The binder covers a surface of a DUF192 domain-containing protein made mostly of loops, with a helical stretch and a strand also contributing. The patch mixes aromatic rings, prolines and serines with several arginines. The binder is a nanobody, and both chains are numbered sequentially as shown, not by an antibody scheme.

Target, possibly one domain of the full protein: MGTWRNGIGSFTVEGRGEAVDLEIAASYGTRRRGLLGRDGIDGALLITPCSSVHTFRMRMTIDVAYLDRELRVLHVHTLKPGRLSRPRPRARHVLESGAGTMERWGIRPGARLTVETREKQEDR

Starting nanobody: QVQLQESGGGLVQAGGSLRLSCKASGIIVKYSTMTWYRQAPGKERELVALILDDGFTKTVDSVKGRFTISRDNVQNTVYLEMNNLKPEDTAVYYCNANDQLNGRFYWGQGTQVTVSS

Structure prediction before any mutation:
Amino acid sequence: MGTWRNGIGSFTVEGRGEAVDLEIAASYGTRRRGLLGRDGIDGALLITPCSSVHTFRMRMTIDVAYLDRELRVLHVHTLKPGRLSRPRPRARHVLESGAGTMERWGIRPGARLTVETREKQEDR
Amino acid sequence: QVQLQESGGGLVQAGGSLRLSCKASGIIVKYSTMTWYRQAPGKERELVALILDDGFTKTVDSVKGRFTISRDNVQNTVYLEMNNLKPEDTAVYYCNANDQLNGRFYWGQGTQVTVSS
Repeated sequence: MGTWRNGIGSFTVEGRGEAVDLEIAASYGTRRRGLLGRDGIDGALLITPCSSVHTFRMRMTIDVAYLDRELRVLHVHTLKPGRLSRPRPRARHVLESGAGTMERWGIRPGARLTVETREKQEDR
Repeated sequence: QVQLQESGGGLVQAGGSLRLSCKASGIIVKYSTMTWYRQAPGKERELVALILDDGFTKTVDSVKGRFTISRDNVQNTVYLEMNNLKPEDTAVYYCNANDQLNGRFYWGQGTQVTVSS
């Protein structure tokens, strides 16, 4: 049903071939935690549903991309700890990563992402 | 339907006090980031104070020590106590909710605060 679940996966940016490792935060508790308590992340964290982030009590500076329903980038910026992002009503997902990484991956306004999720396999 | 209804604005002399209220329905303030913004004529809307779902609060430097944000989870209402008001505090004050359960934003219609010399 198009409902996101906590887990892992990867994303690619259209027009680029490299897949980037992805953590997915979909439950309230996981989304609320975000990258709190971390000093870094390999790859990125997708937070969904989400339209705004804060960095209070975080230990790292992050790059943040705000994505619309079709995973198109609306805005990208860097947030130092102790900040609240302004409201972006078209945003449906937020992507977070280490500072400087989104420029390297070509994530900029208008870029579109494709996400591949990896679900836990059940034997029963 | 989500509704945010601000009240408590008005005309006050410099040095005076006002208490703004933002009563919410259709969302739960306890599970939201609640924020007060203000907008003076010809200026951009600016952050004033916030309270996170875990109760953490912050006010911007220009109102530090004068404004206090708080909430009442039983009444589902957020407050902004404004003391020692100055003419530069004159603005329309808006309540904003970012519901942490669904990730959506909601705005109130605003309440006018006018501080005269």

At the start, the binder's CDR2 lies against target Y28, R32, H54, F56, R57 and L84. CDR3 reaches Y28, R31, S51, S52, P87 and R92, and framework residues Y37 and W107 also rest on P87. Every structure and outcome here comes from computation, not from an assay.

## Variant 1: position 33

The replacement is T to I at position 33, in CDR1, and it looks like an improvement in predicted binding. T33 has no steady target contact, while I33 just grazes target H54. Elsewhere, binder F105 picks up target P89 and leaves S51 and S52, and binder D53 stops packing on target R32. A more hydrophobic side chain may suit this spot, though so faint a contact explains little. I33 enters the working design.

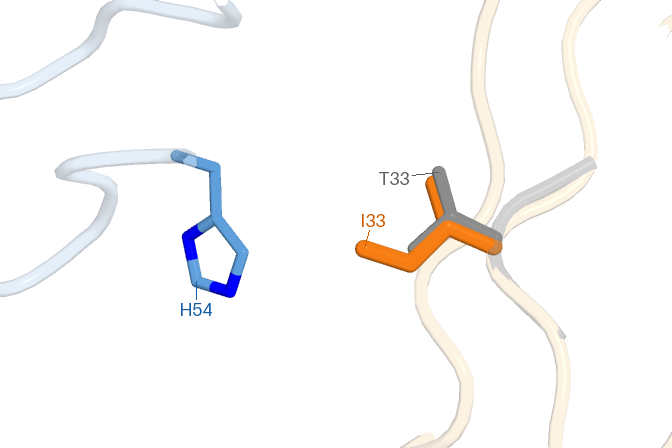
T to I at position 33 near target H54, with the old side chain gray, the new one orange and target residues blue. Only one of the repeated predictions is pictured each time, with dashes for its possible hydrogen bonds; a bond that most other predictions lack is treated as absent in the text.

## Variant 2: positions 50, 52, 105

Following L to Y at position 50, L to G at 52 and F to K at 105, predicted binding is greatly reduced. No reliable pose emerges. In the working design, L50 lies on target F56 and L84, L52 on H54 and F56, and F105 on P87, R88 and P89. Removing a side chain and putting a positive charge near arginine could both hurt, but their effects cannot be separated.

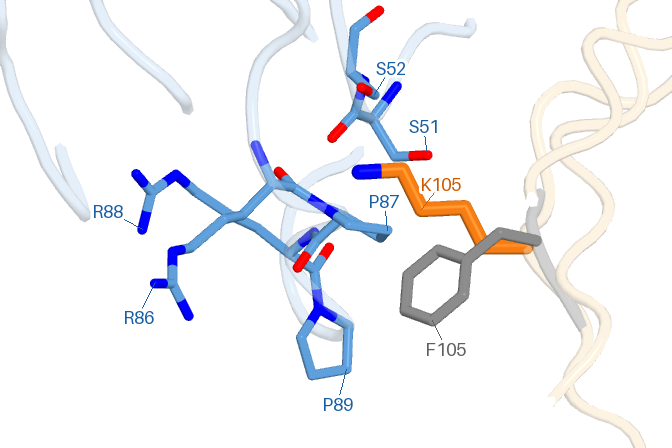
F to K at position 105, laid onto the earlier design's pose, beside target S51, S52 and R86 to P89.

## Variant 3: positions 103, 104, 105

G to A at position 103, R to D at 104 and F to I at 105, all in CDR3: predicted binding is up against the working design. A103 keeps glycine's backbone hydrogen bond to target S51, adds one to R92, and packs on P49 and C50. R104 sits near the like charges of target R69 and R92, whereas D104 forms a salt bridge with R92. I105 retains the P87 to P89 contacts and adds S51.

Binder N98 also gains hydrogen bonds to target S51 and S52, and binder F56 reaches target R57, although binder D53 loses its salt bridge to R32. Closer fit and complementary charge plausibly both help. All three replacements carry forward, with the credit shared.

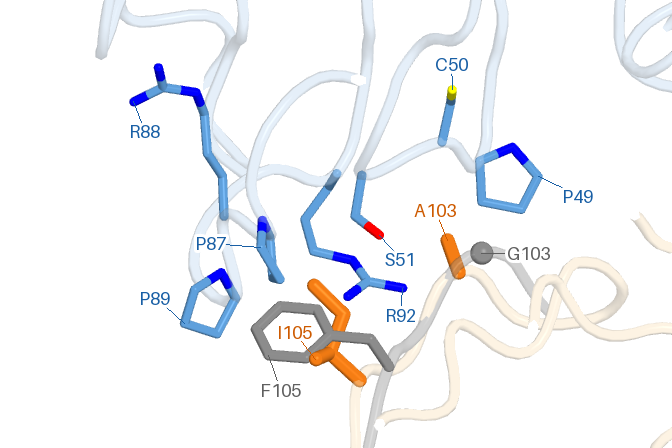
F to I at position 105 and G to A at 103, with target P49 to S51, P87 to P89 and R92.

## Variant 4: positions 31, 53, 56

With Y to R at position 31, D to Y at 53 and F to L at 56, the nanobody is expected to bind much less strongly. R31 only brushes target Y28, on which Y31 packs. Y53 leans on target R32 but lacks aspartate's hydrogen bond to Y28, while L56 keeps the contacts with target F56 and R57. Binder Q100 also leaves Y28, and hydrogen bonds from N98 to target S51 and A103 to R92 disappear. A loosened hold around Y28 may contribute.

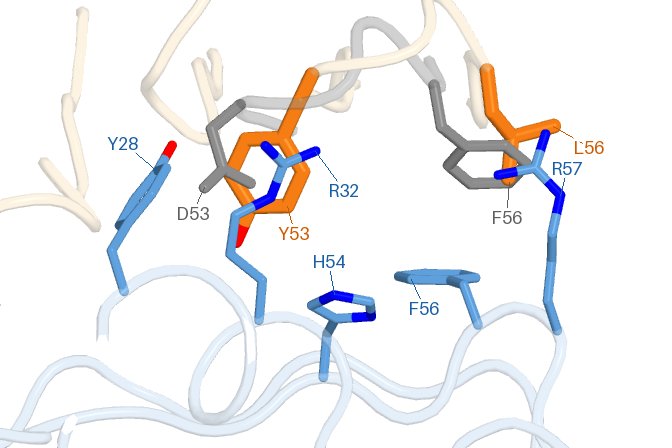
F to L at position 56 and D to Y at 53, with target Y28, R32, H54, F56 and R57.

## Variant 5: positions 52, 96, 102

The variant with L to H at position 52, N to F at 96 and N to Q at 102 is predicted to lose much of its affinity. Its placement is uncertain, so the new contacts cannot be read. Beforehand, L52 packs on target H54, N96 skims P87 and the N102 backbone bonds to R92. Crowding is possible, but no single cause can be assigned.

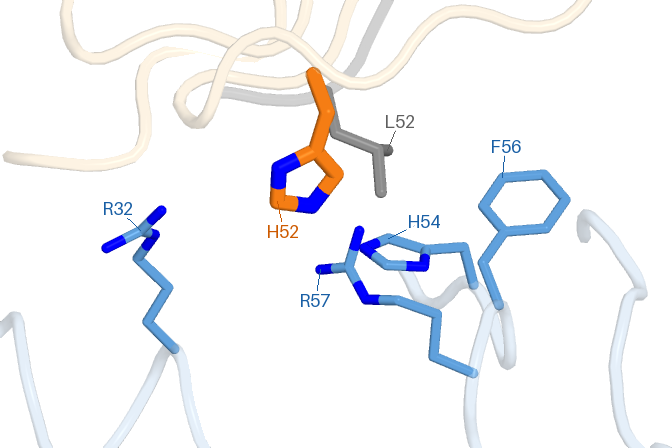
L to H at position 52, with target R32, H54, F56 and R57.

## Variant 6: positions 52, 54, 105

Swapped into the working design, L to E at position 52, D to A at 54 and I to M at 105 severely impair modelled binding. Again the complex has no dependable pose. The variant puts a charge where leucine meets target H54, removes the acid paired with target R57, and sets a flexible chain where isoleucine meets S51 and P87 to P89. Any of these could matter.

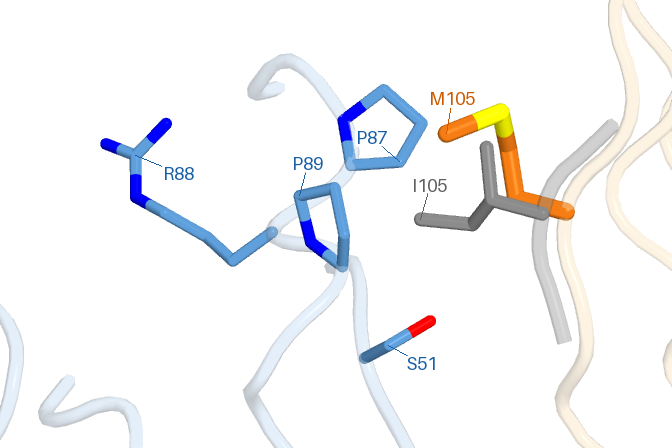
I to M at position 105, with target S51 and P87 to P89.

## Variant 7: positions 53, 56, 105

D to N at position 53, F to L at 56 and I to V at 105 together look like a large step backward in the prediction. N53 preserves the hydrogen bond to target Y28 and packs on R32, but has no charge. L56 still meets target F56 and R57. The shorter V105 holds only P87, giving up S51, R88 and P89, and binder Q100 slips off Y28. Lost packing is a reasonable suspect, though the other replacements may count too.

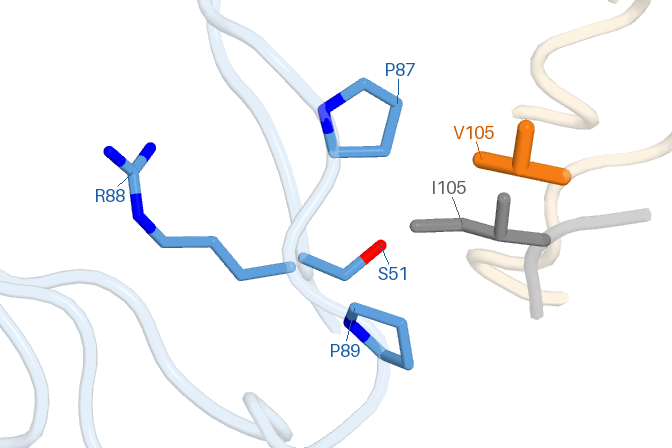
I to V at position 105, with target S51 and P87 to P89.

## Variant 8: position 105

Following I to L at position 105, predicted binding is reduced. Leucine keeps target P87 and P89 but misses S51 and R88. The two side chains are isomers, so shape is the likely difference: isoleucine, branched next to the backbone, appears to fit between these loops better.

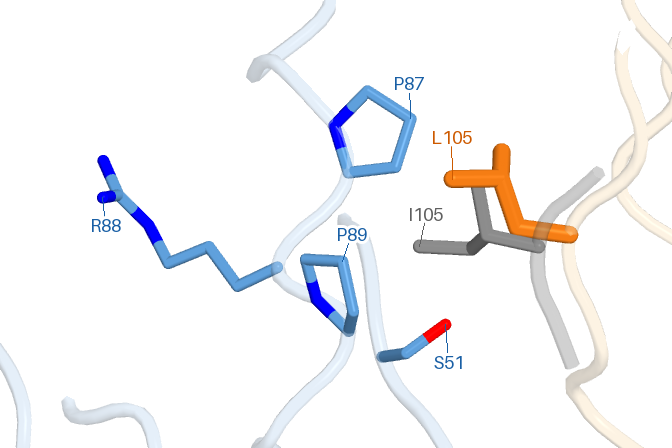
I to L at position 105, with target S51 and P87 to P89.

## Variant 9: position 50

L to S at position 50, in CDR2: computed binding is down against the working design. Leucine covers target F56 and L84, whereas serine hardly reaches L84 and loses F56. A small polar group probably leaves this hydrophobic patch poorly covered.

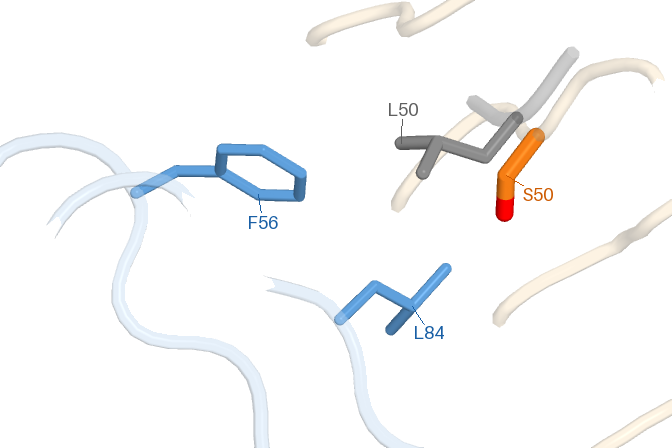
L to S at position 50, with target F56 and L84.

## Variant 10: positions 50, 58, 96

With L to W at position 50, K to E at 58 and N to M at 96, the nanobody is expected to bind about as strongly. W50 covers target F56 and L84 as leucine does. E58 loses lysine's packing on target F56, while M96 settles on P87, which asparagine only skims. Gains and losses may cancel, but position 50 seems to have room for a large ring in this combination. The working design stays as it is.

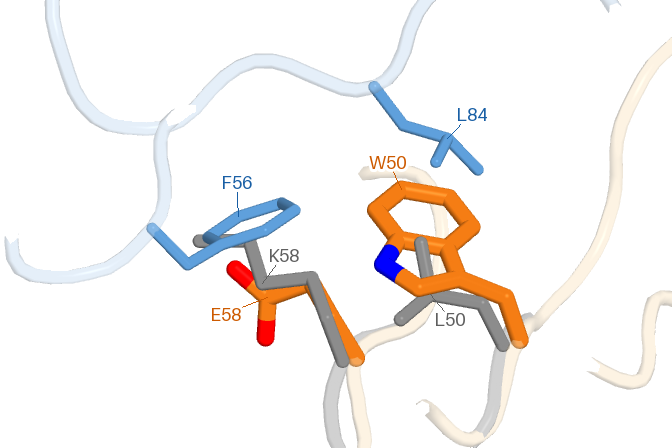
L to W at position 50 and K to E at 58, with target F56 and L84.

## Variant 11: position 52

The variant with L to F at position 52 is predicted to lose affinity sharply. Leucine packs on target H54, and with phenylalanine no trustworthy pose is found. Here the replacement stands alone. Together with the variants containing glycine, histidine or glutamate here, it suggests a site that needs leucine's particular size and shape as well as its hydrophobicity.

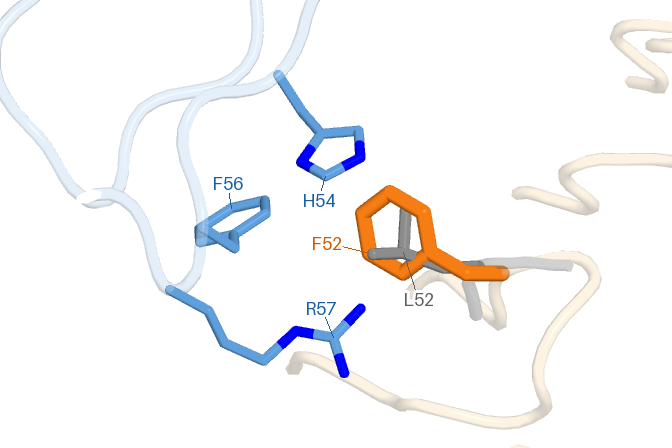
L to F at position 52, with target H54, F56 and R57.

## Variant 12: positions 54, 98, 102

Swapped into the working design, D to E at position 54, N to S at 98 and N to T at 102 boost predicted binding. E54 trades the salt bridge with target R57 for packing on R32. S98 keeps the hydrogen bond to target S52 but not to S51. T102 loses the backbone bond to R92 and only lightly touches P49 and R92. Binder F56 also leaves target R57. These contacts, mostly losses, do not explain the gain. All three replacements carry forward.

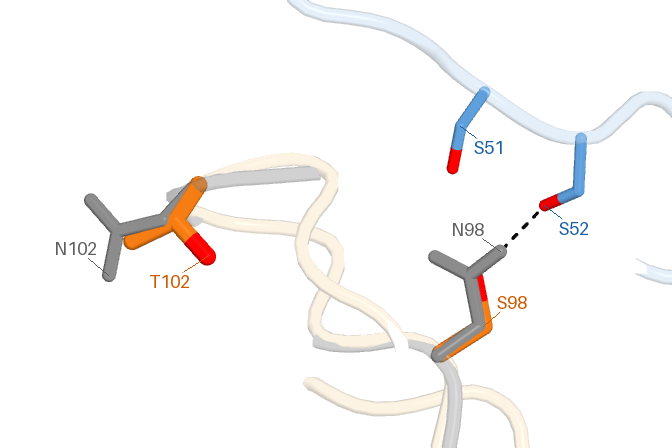
N to S at position 98 and N to T at 102, with target S51 and S52.

## Variant 13: positions 31, 101, 103

Y to L at position 31, L to E at 101 and A to G at 103 look like a major step backward in modelled binding. L31 scarcely reaches target Y28, though E101 keeps leucine's packing on Y28 and backbone bond to target R31. G103 retains the bond to S51 but loses P49, C50 and R92. Binder D53 regains its salt bridge with R32, which apparently cannot make up for thinner packing in both places.

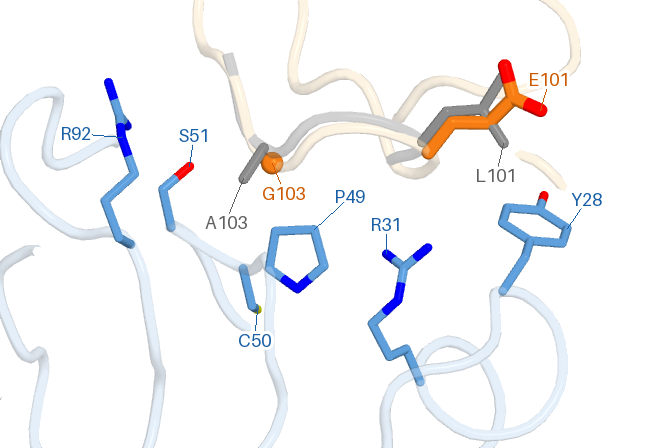
A to G at position 103 and L to E at 101, with target Y28, R31, P49 to S51 and R92.

## Variant 14: positions 54, 101, 103

Following E to D at position 54, L to R at 101 and A to G at 103, predicted binding falls steeply. D54 returns from target R32 to its salt bridge with R57, and binder D53 pairs with R32. R101 keeps leucine's contacts but brings positive charge near target R31. G103 again loses P49, C50 and R92, binder D104 loses its salt bridge to R92, and binder Y31 leaves target Y28. The restored CDR2 salt bridges do not appear to offset these losses.

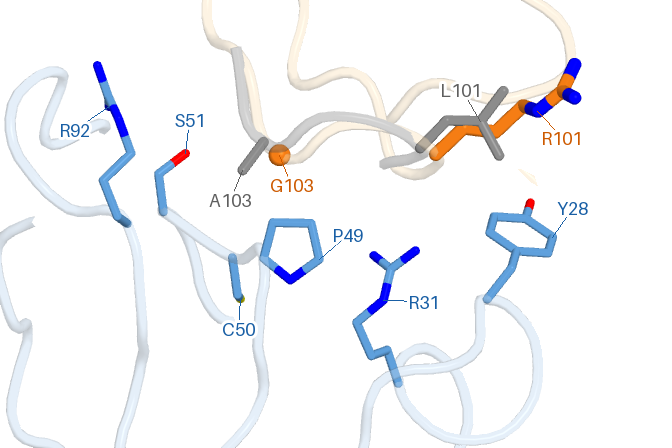
A to G at position 103 and L to R at 101, with target Y28, R31, P49 to S51 and R92.

## Variant 15: positions 31, 56, 103

Y to R at position 31, F to Y at 56 and A to G at 103: computed binding is far down against the working design. The new arginine makes only glancing contact with target Y28, while Y56 still packs on target F56. G103 sheds the same contacts as before, and the salt bridge from binder D104 to target R92 goes too. Alanine's methyl group may both fill space and steady CDR3, although glycine is never restored on its own.

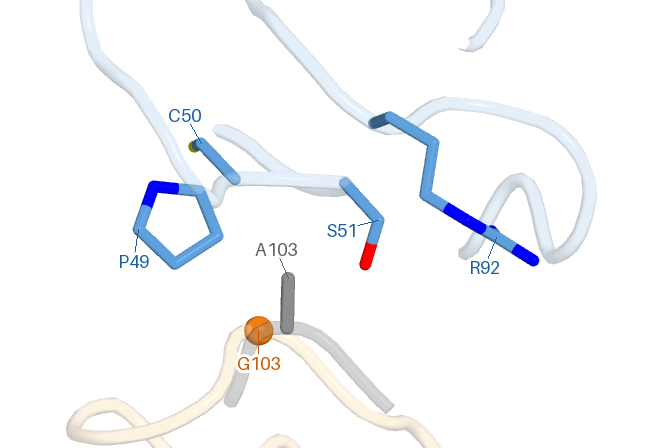
A to G at position 103, with target P49 to S51 and R92.

## Variant 16: position 101

With L to I at position 101, the nanobody is expected to bind about as strongly. Both residues pack on target Y28 and make a backbone hydrogen bond to target R31. That bond needs no particular side chain, and the packing seems indifferent to this change in branching. L101 stays.

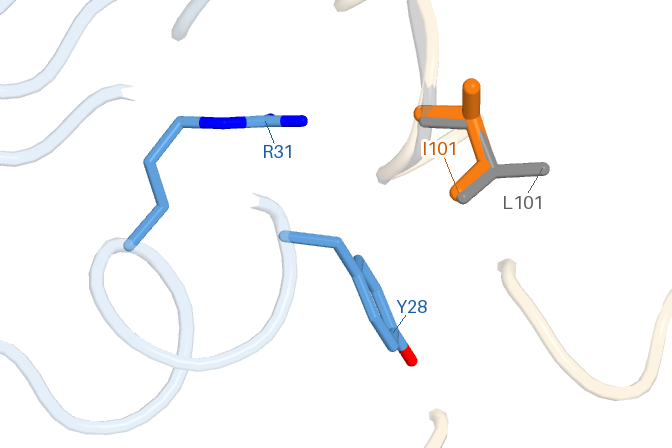
L to I at position 101, with target Y28 and R31.

## What the target wants

The best design is variant 12, carrying I33, E54, S98, T102, A103, D104 and I105. It is predicted to bind far better than the starting nanobody, and its interface is modelled with confidence.

Final nanobody: QVQLQESGGGLVQAGGSLRLSCKASGIIVKYSIMTWYRQAPGKERELVALILDEGFTKTVDSVKGRFTISRDNVQNTVYLEMNNLKPEDTAVYYCNASDQLTADIYWGQGTQVTVSS

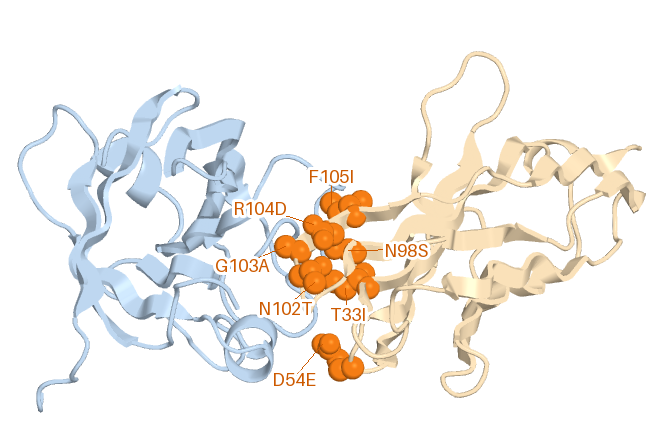
The whole final complex, with the target pale blue, the binder pale orange and side chains that differ from the start as orange spheres.

The predictions favor well-fitted hydrophobic side chains on the binder: leucine at 52 against target H54, a sizeable nonpolar residue at 50 over target F56 and L84, and isoleucine at 33, which ends up on L84. Isoleucine at 105 suits target P87 and R88, with binder Y37 and W107 also resting on P87. Position 101 accepts leucine or isoleucine against target Y28.

With support only from combined replacements, they also favor alanine at 103 against target P49 and C50, aspartate at 104 opposite R92, Y31 and D53 around target Y28, and phenylalanine at 56 on target F56. E54, S98 and T102 are favored as a set.

The clearest things to avoid are phenylalanine at 52, serine at 50 and leucine at 105. Glycine at 103, charge at 101 and loss of tyrosine at 31 are also suspect, though each replacement is tested only alongside others. Despite the target's many arginines, extra salt bridges do not guarantee better predicted binding when packing is lost elsewhere.